# Designing a minibinder against UPF0102 protein AKJ29_16375

The target is AKJ29_16375, a UPF0102 family protein from Paracoccaceae. The sequence used here may be a single domain of it.

Target sequence: MSGKTSYLAGIAAENAVSVDYAQKGHDIAARRWRGKGGEIDLVAKDGDGFIFIEVKKARDFARAAERLTKRQLFRIYNAASEFVAQQPKGMLTPIRIDVALVNQFGERKIIENVSAY

The site is the exposed face of a target helix and the loops around it. A helical minibinder of 68 residues lies across this surface.

Starting binder: MSKKERTRQSFGAAMLFIRWLVKNGHDKEALELLEEMRDEISEEDYKELVKLYEKYLREALARRRRAQ

The target helix presents L73, F74 and Y77 between the charged K70 and E82, with K36, the M91 loop and the tail from N113 to Y117 at the margins. The structures here are modelled, so every effect on binding is a prediction and not a measurement. Each step makes substitutions in the template, the best design so far, and is compared with it.

## The binder's contact face

What does F to V at position 17 do? Predicted binding is weaker. In the template, F17 reaches from the binder's first helix to target L73 and Y77. The variant cannot be placed reliably on the target, but valine is probably too short to replace the ring.

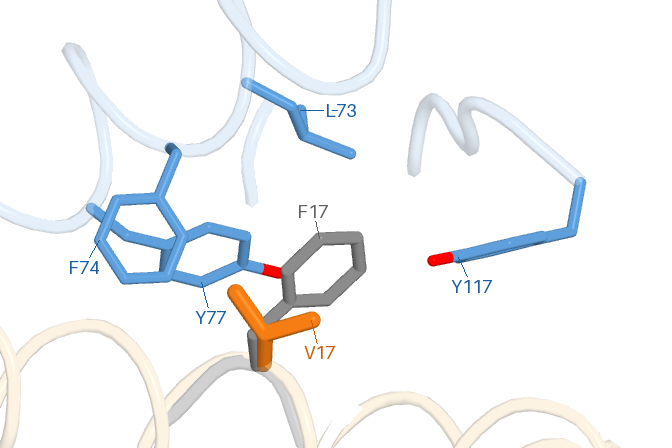
F to V at position 17, overlaid on the template's pose near target L73, F74 and Y77, with the old side chain gray, the new one orange and target residues blue. Each close-up shows one of several predicted models, with close polar atoms joined by dashes; some don't hold up in repeat predictions, and the text doesn't count them.

What about Q to N at position 9, S to M at position 10 and A to N at position 13? The modelled interface deteriorates. In the template, Q9 hydrogen bonds to target E82, S10 grazes F74 and N78, and A13 nestles against F74, Y77 and N78. Crowding at position 13 is plausible, but the variant's placement is uncertain and no substitution can be singled out.

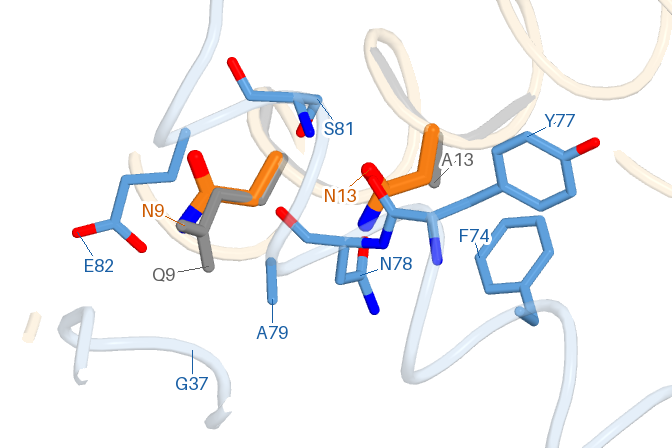
A to N at position 13 and Q to N at position 9, overlaid on the template's pose near target F74, Y77, N78 and E82.

How do A to F at position 14, M to I at position 15 and L to I at position 21 fare together? The variant is predicted to bind more weakly. The original residues rest on target F74, M91 and Y117, respectively. All stay hydrophobic, so shape may be the problem, though there is no dependable pose to check.

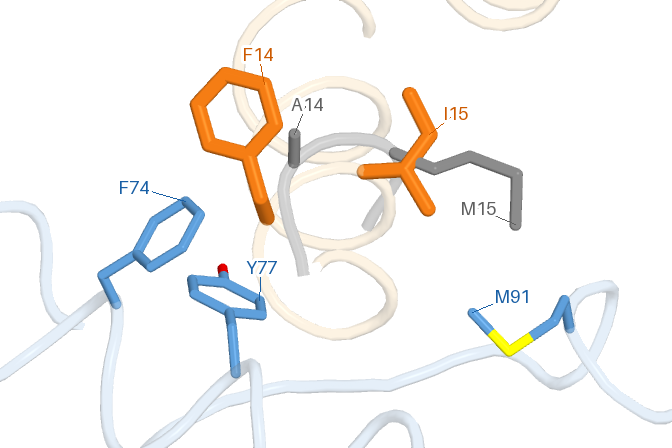
A to F at position 14 and M to I at position 15, overlaid on the template's pose beside target F74, Y77 and M91.

What follows from N to Y at position 24? The modelled interaction gets weaker. Binder N24 hydrogen bonds to target N113, a contact that the bulkier tyrosine probably cannot reproduce. The tyrosine's own contacts remain unresolved.

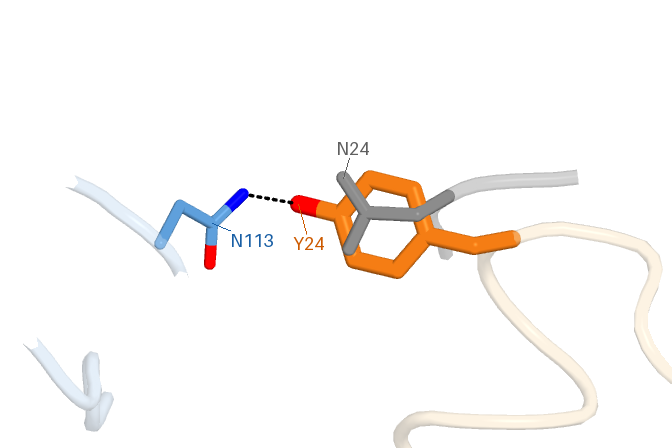
N to Y at position 24, beside target N113.

What comes of M to E at position 1, A to V at position 13 and F to I at position 17? Predicted binding is weaker. Binder M1 lies against target K36, while A13 and F17 share target Y77. Branched side chains may fit that central patch poorly, but with three substitutions and an uncertain pose, the cause stays open.

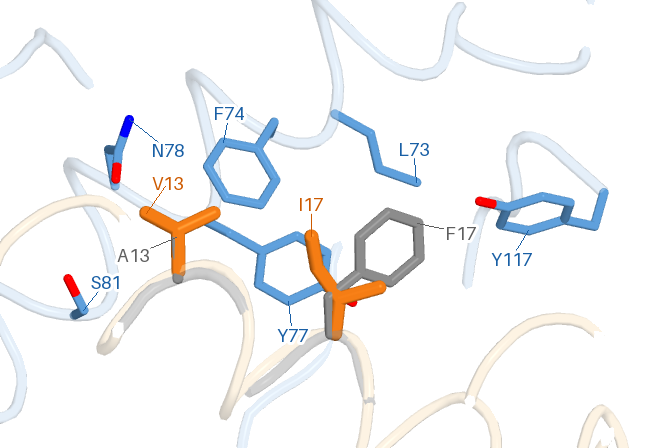
F to I at position 17 and A to V at position 13, overlaid on the template's pose near target L73, F74, Y77 and N78.

And L to F at position 33, in the second helix? This is predicted to be damaging, so the starting design remains the template. Binder L33 has no consistent target contact here, and the variant has no trustworthy pose, so contacts do not explain the result.

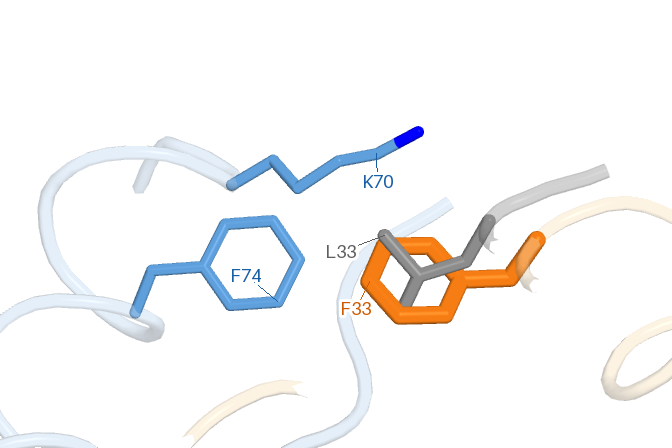
L to F at position 33, with target K70 and F74.

## Around target F74, Y77 and the tail

What happens with W to D at position 20? Predicted binding is far stronger, and this variant becomes the template. Binder W20 hydrogen bonds to target N113 and lies against N113 and S115. D20 instead meets target Y77 and hydrogen bonds to it, while binder L21 leaves target Y117.

A carboxylate is a good acceptor for a tyrosine hydroxyl, and removing the large indole may also let the helix settle better. Consistent with that, binder F17 now reaches target K70 and F74 as well as L73 and Y77.

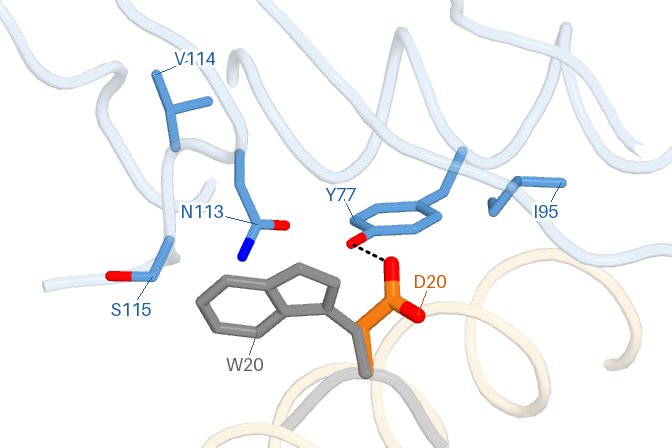
W to D at position 20, among target Y77, I95, N113 and S115.

How does A to L at position 14 fare? The modelled interface deteriorates sharply. Both side chains touch target F74, so the contacts alone do not show why. There may be room for little more than a methyl group beside that ring.

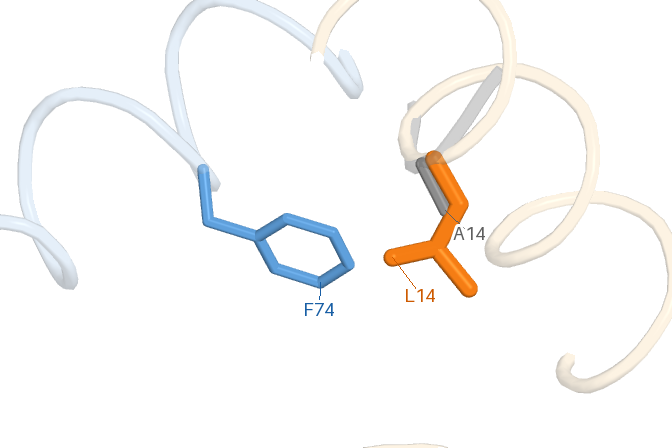
A to L at position 14, next to target F74.

What does L to M at position 21 do? The variant is predicted to bind much more weakly. Binder L21 only brushes target A116, whereas methionine reaches Y117. Meanwhile, binder F17 loses target K70 and L73, suggesting that a contact at the edge comes at the expense of central packing.

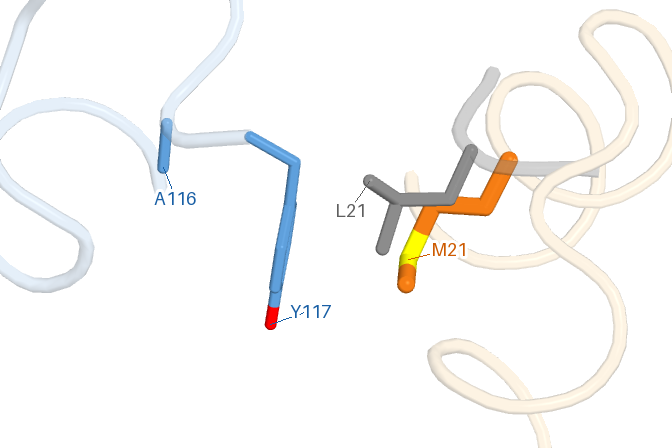
L to M at position 21, beside target A116 and Y117.

What about S to N at position 10, M to F at position 15 and F to V at position 17? The modelled interaction gets far weaker, and no reliable pose emerges. In the template, S10 skims target F74 and N78, M15 rests on M91, and F17 spans K70, L73, F74 and Y77. Valine at 17 is a reasonable suspect, given its earlier result alone, but this step does not isolate it.

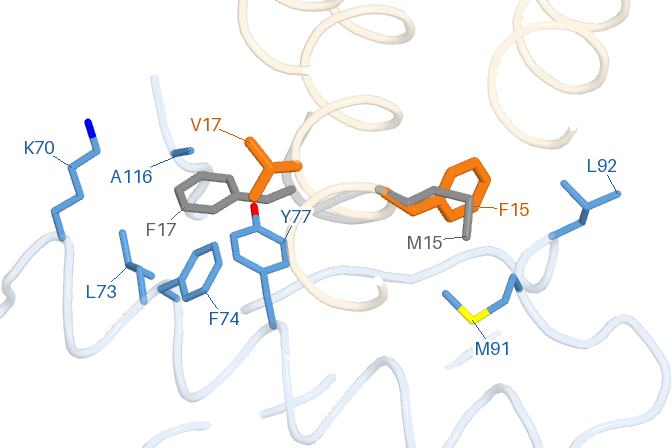
F to V at position 17 and M to F at position 15, with target K70, L73, F74, Y77 and M91.

And L to R at position 21? This is predicted to be very damaging. Arginine replaces a glancing contact with target A116 by a hydrogen bond to the S115 backbone. Binder F17 again loses target K70 and L73, and binder M37 comes off F74. As with methionine, the longer side chain seems to disturb the centre of the interface.

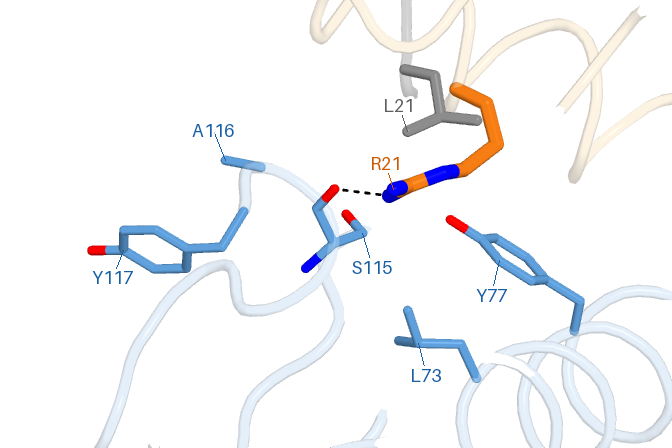
L to R at position 21, near target S115, A116 and Y117.

What does S to N at position 10 do by itself? The modelled interface improves, and N10 joins the template. Serine and asparagine both make only light contact with target F74 and N78, leaving the gain unexplained. The same substitution was part of a losing trio, a reminder that a group's outcome need not apply to each member.

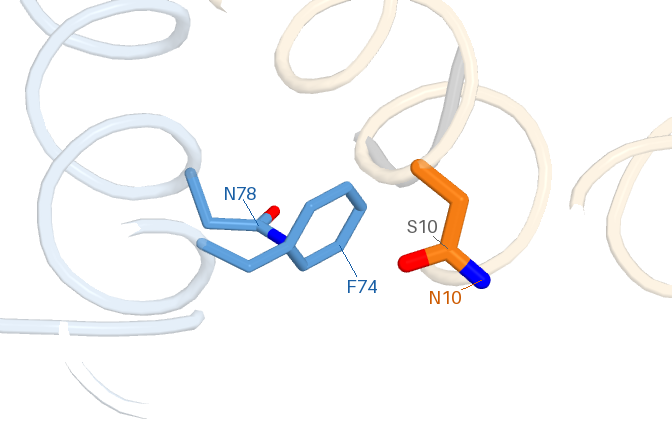
S to N at position 10, beside target F74 and N78.

How does H to K at position 26, in a binder loop, fare? It is predicted to be tolerated, with essentially no change, and the template keeps histidine. H26 rests on target A116 and hydrogen bonds to its backbone, while lysine lies against Y117. One tail contact appears to be worth about as much as the other.

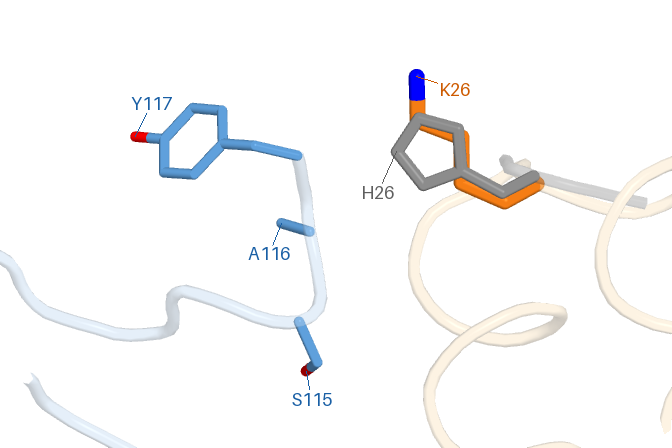
H to K at position 26, with target S115, A116 and Y117.

## The target's M91 loop and E82 edge

What follows from R to A at position 19? Predicted binding is much weaker. Binder R19 hydrogen bonds to the backbone of target M91 and T93, while alanine makes no lasting contact. Arginine's reach and hydrogen bond donors suit exposed backbone carbonyls, so it probably anchors the binder to this loop.

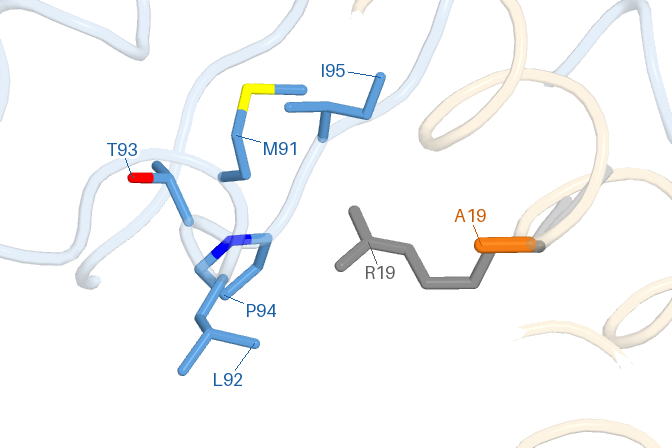
R to A at position 19, facing the target segment from M91 to I95.

What about T to R at position 7, Q to L at position 9 and H to K at position 26? The variant is predicted to bind more tightly, and all three enter the template. Neither residue at position 7 has a consistent target contact. L9 lies against target E82 in place of glutamine's hydrogen bond. K26 exchanges histidine's hold on target A116 for Y117, now with a backbone hydrogen bond as well as packing.

Lysine alone was neutral, which suggests that the other substitutions, or the combination, matter. None can take the credit individually.

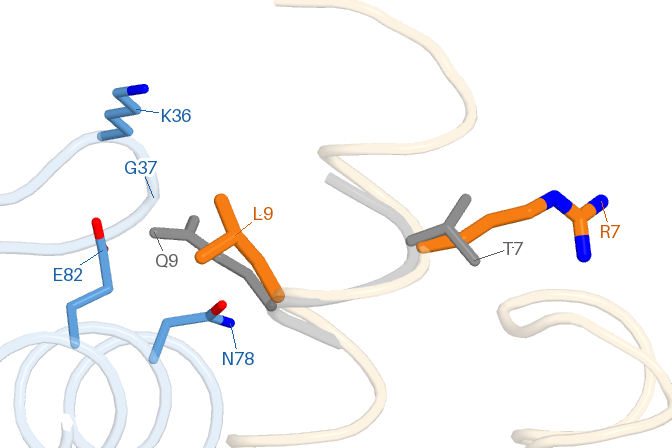
Q to L at position 9 and T to R at position 7, near target K36, G37, N78 and E82.

How do L to R at position 9, M to V at position 15 and F to R at position 17 fare? The modelled interface deteriorates greatly. The template's residues meet target E82, M91 and the patch around L73 and Y77, respectively. Burying a charge at position 17 is likely to be costly, but the variant's pose is uncertain and the effects cannot be separated.

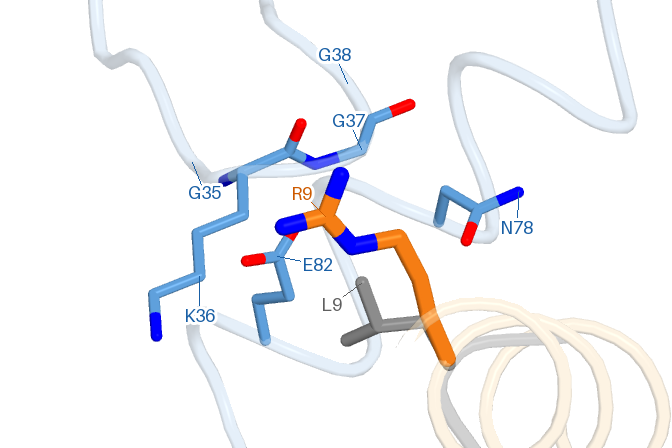
L to R at position 9, overlaid on the template's pose near target K36, G37 and E82.

What does R to E at position 19 do? The modelled interaction gets much weaker. The hydrogen bonds to target M91 and T93 disappear with no steady replacement, the binder shifts, and its K26 no longer rests against target Y117. Like alanine, charged glutamate has no side chain donor for a backbone carbonyl, which would account for both results here.

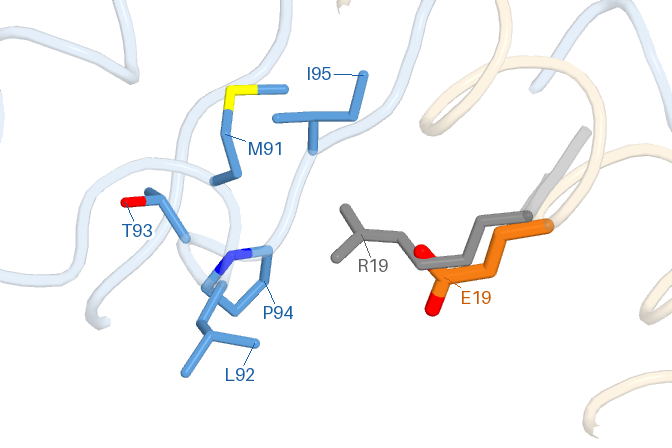
R to E at position 19, with target M91, L92 and T93.

And L to R at position 9, D to V at position 27 and L to A at position 57? Predicted binding is weaker. Where leucine simply touches target E82, arginine adds a salt bridge and reaches K36 and G37. That puts its positive charge close to target K36, which loses its salt bridge with binder E5. Repulsion may offset the new pairing. Positions 27 and 57 have no stable target contact before or after, but could affect the binder's own fold.

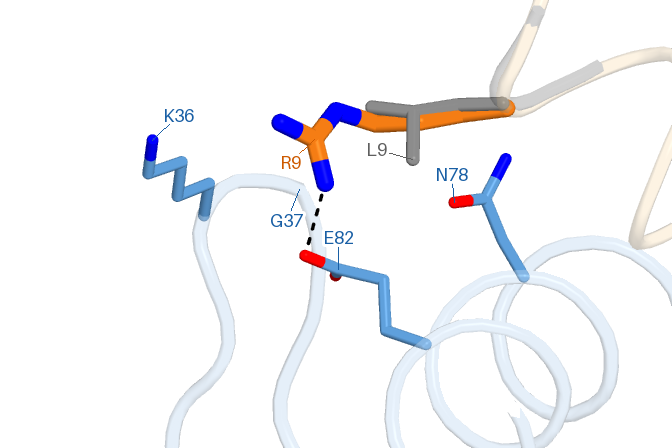
L to R at position 9, among target K36, G37, N78 and E82.

## The interface as a whole

The best design carries T to R at position 7, Q to L at position 9, S to N at position 10, W to D at position 20 and H to K at position 26. It is predicted to bind far more tightly than the starting binder, and its interface is modelled with confidence.

Final binder: MSKKERRRLNFGAAMLFIRDLVKNGKDKEALELLEEMRDEISEEDYKELVKLYEKYLREALARRRRAQ

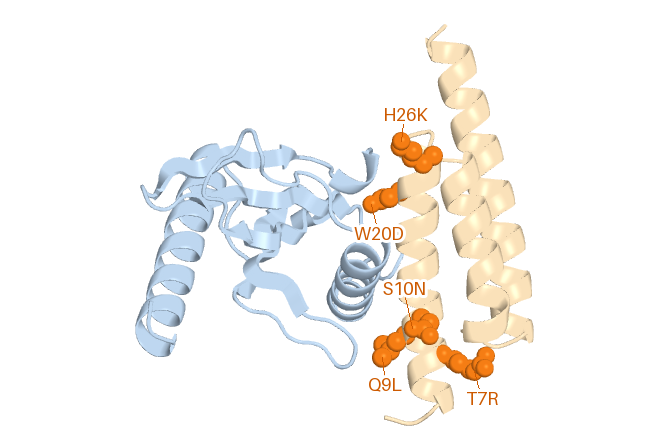
The final complex, with the target pale blue, the binder pale orange and the side chains that differ from the start as orange spheres.

The predictions favor a closely fitted hydrophobic centre over target L73, F74 and Y77. That means an aromatic ring at binder position 17 and a small residue at 14, and probably at 13, which was only changed in groups. Binder M15, L16, L33 and M37 complete the modelled packing around target F74, Y77 and M91.

Around that centre, they favor specific polar partners: aspartate rather than tryptophan at 20 for target Y77, arginine at 19 for the backbone of M91 and T93, and asparagine at 24 for N113. Asparagine is also preferred to serine at 10, beside target F74, while binder R7, L9 and K26 are supported as a set. Binder E5 and E36 form modelled salt bridges with target K36 and K70, though neither was varied.

The predictions argue against adding bulk at 14 or 33, shrinking the ring at 17, or removing the donors at 19. They also disfavor longer side chains at 21, where each new contact with the target's tail comes with a loss of packing at the centre.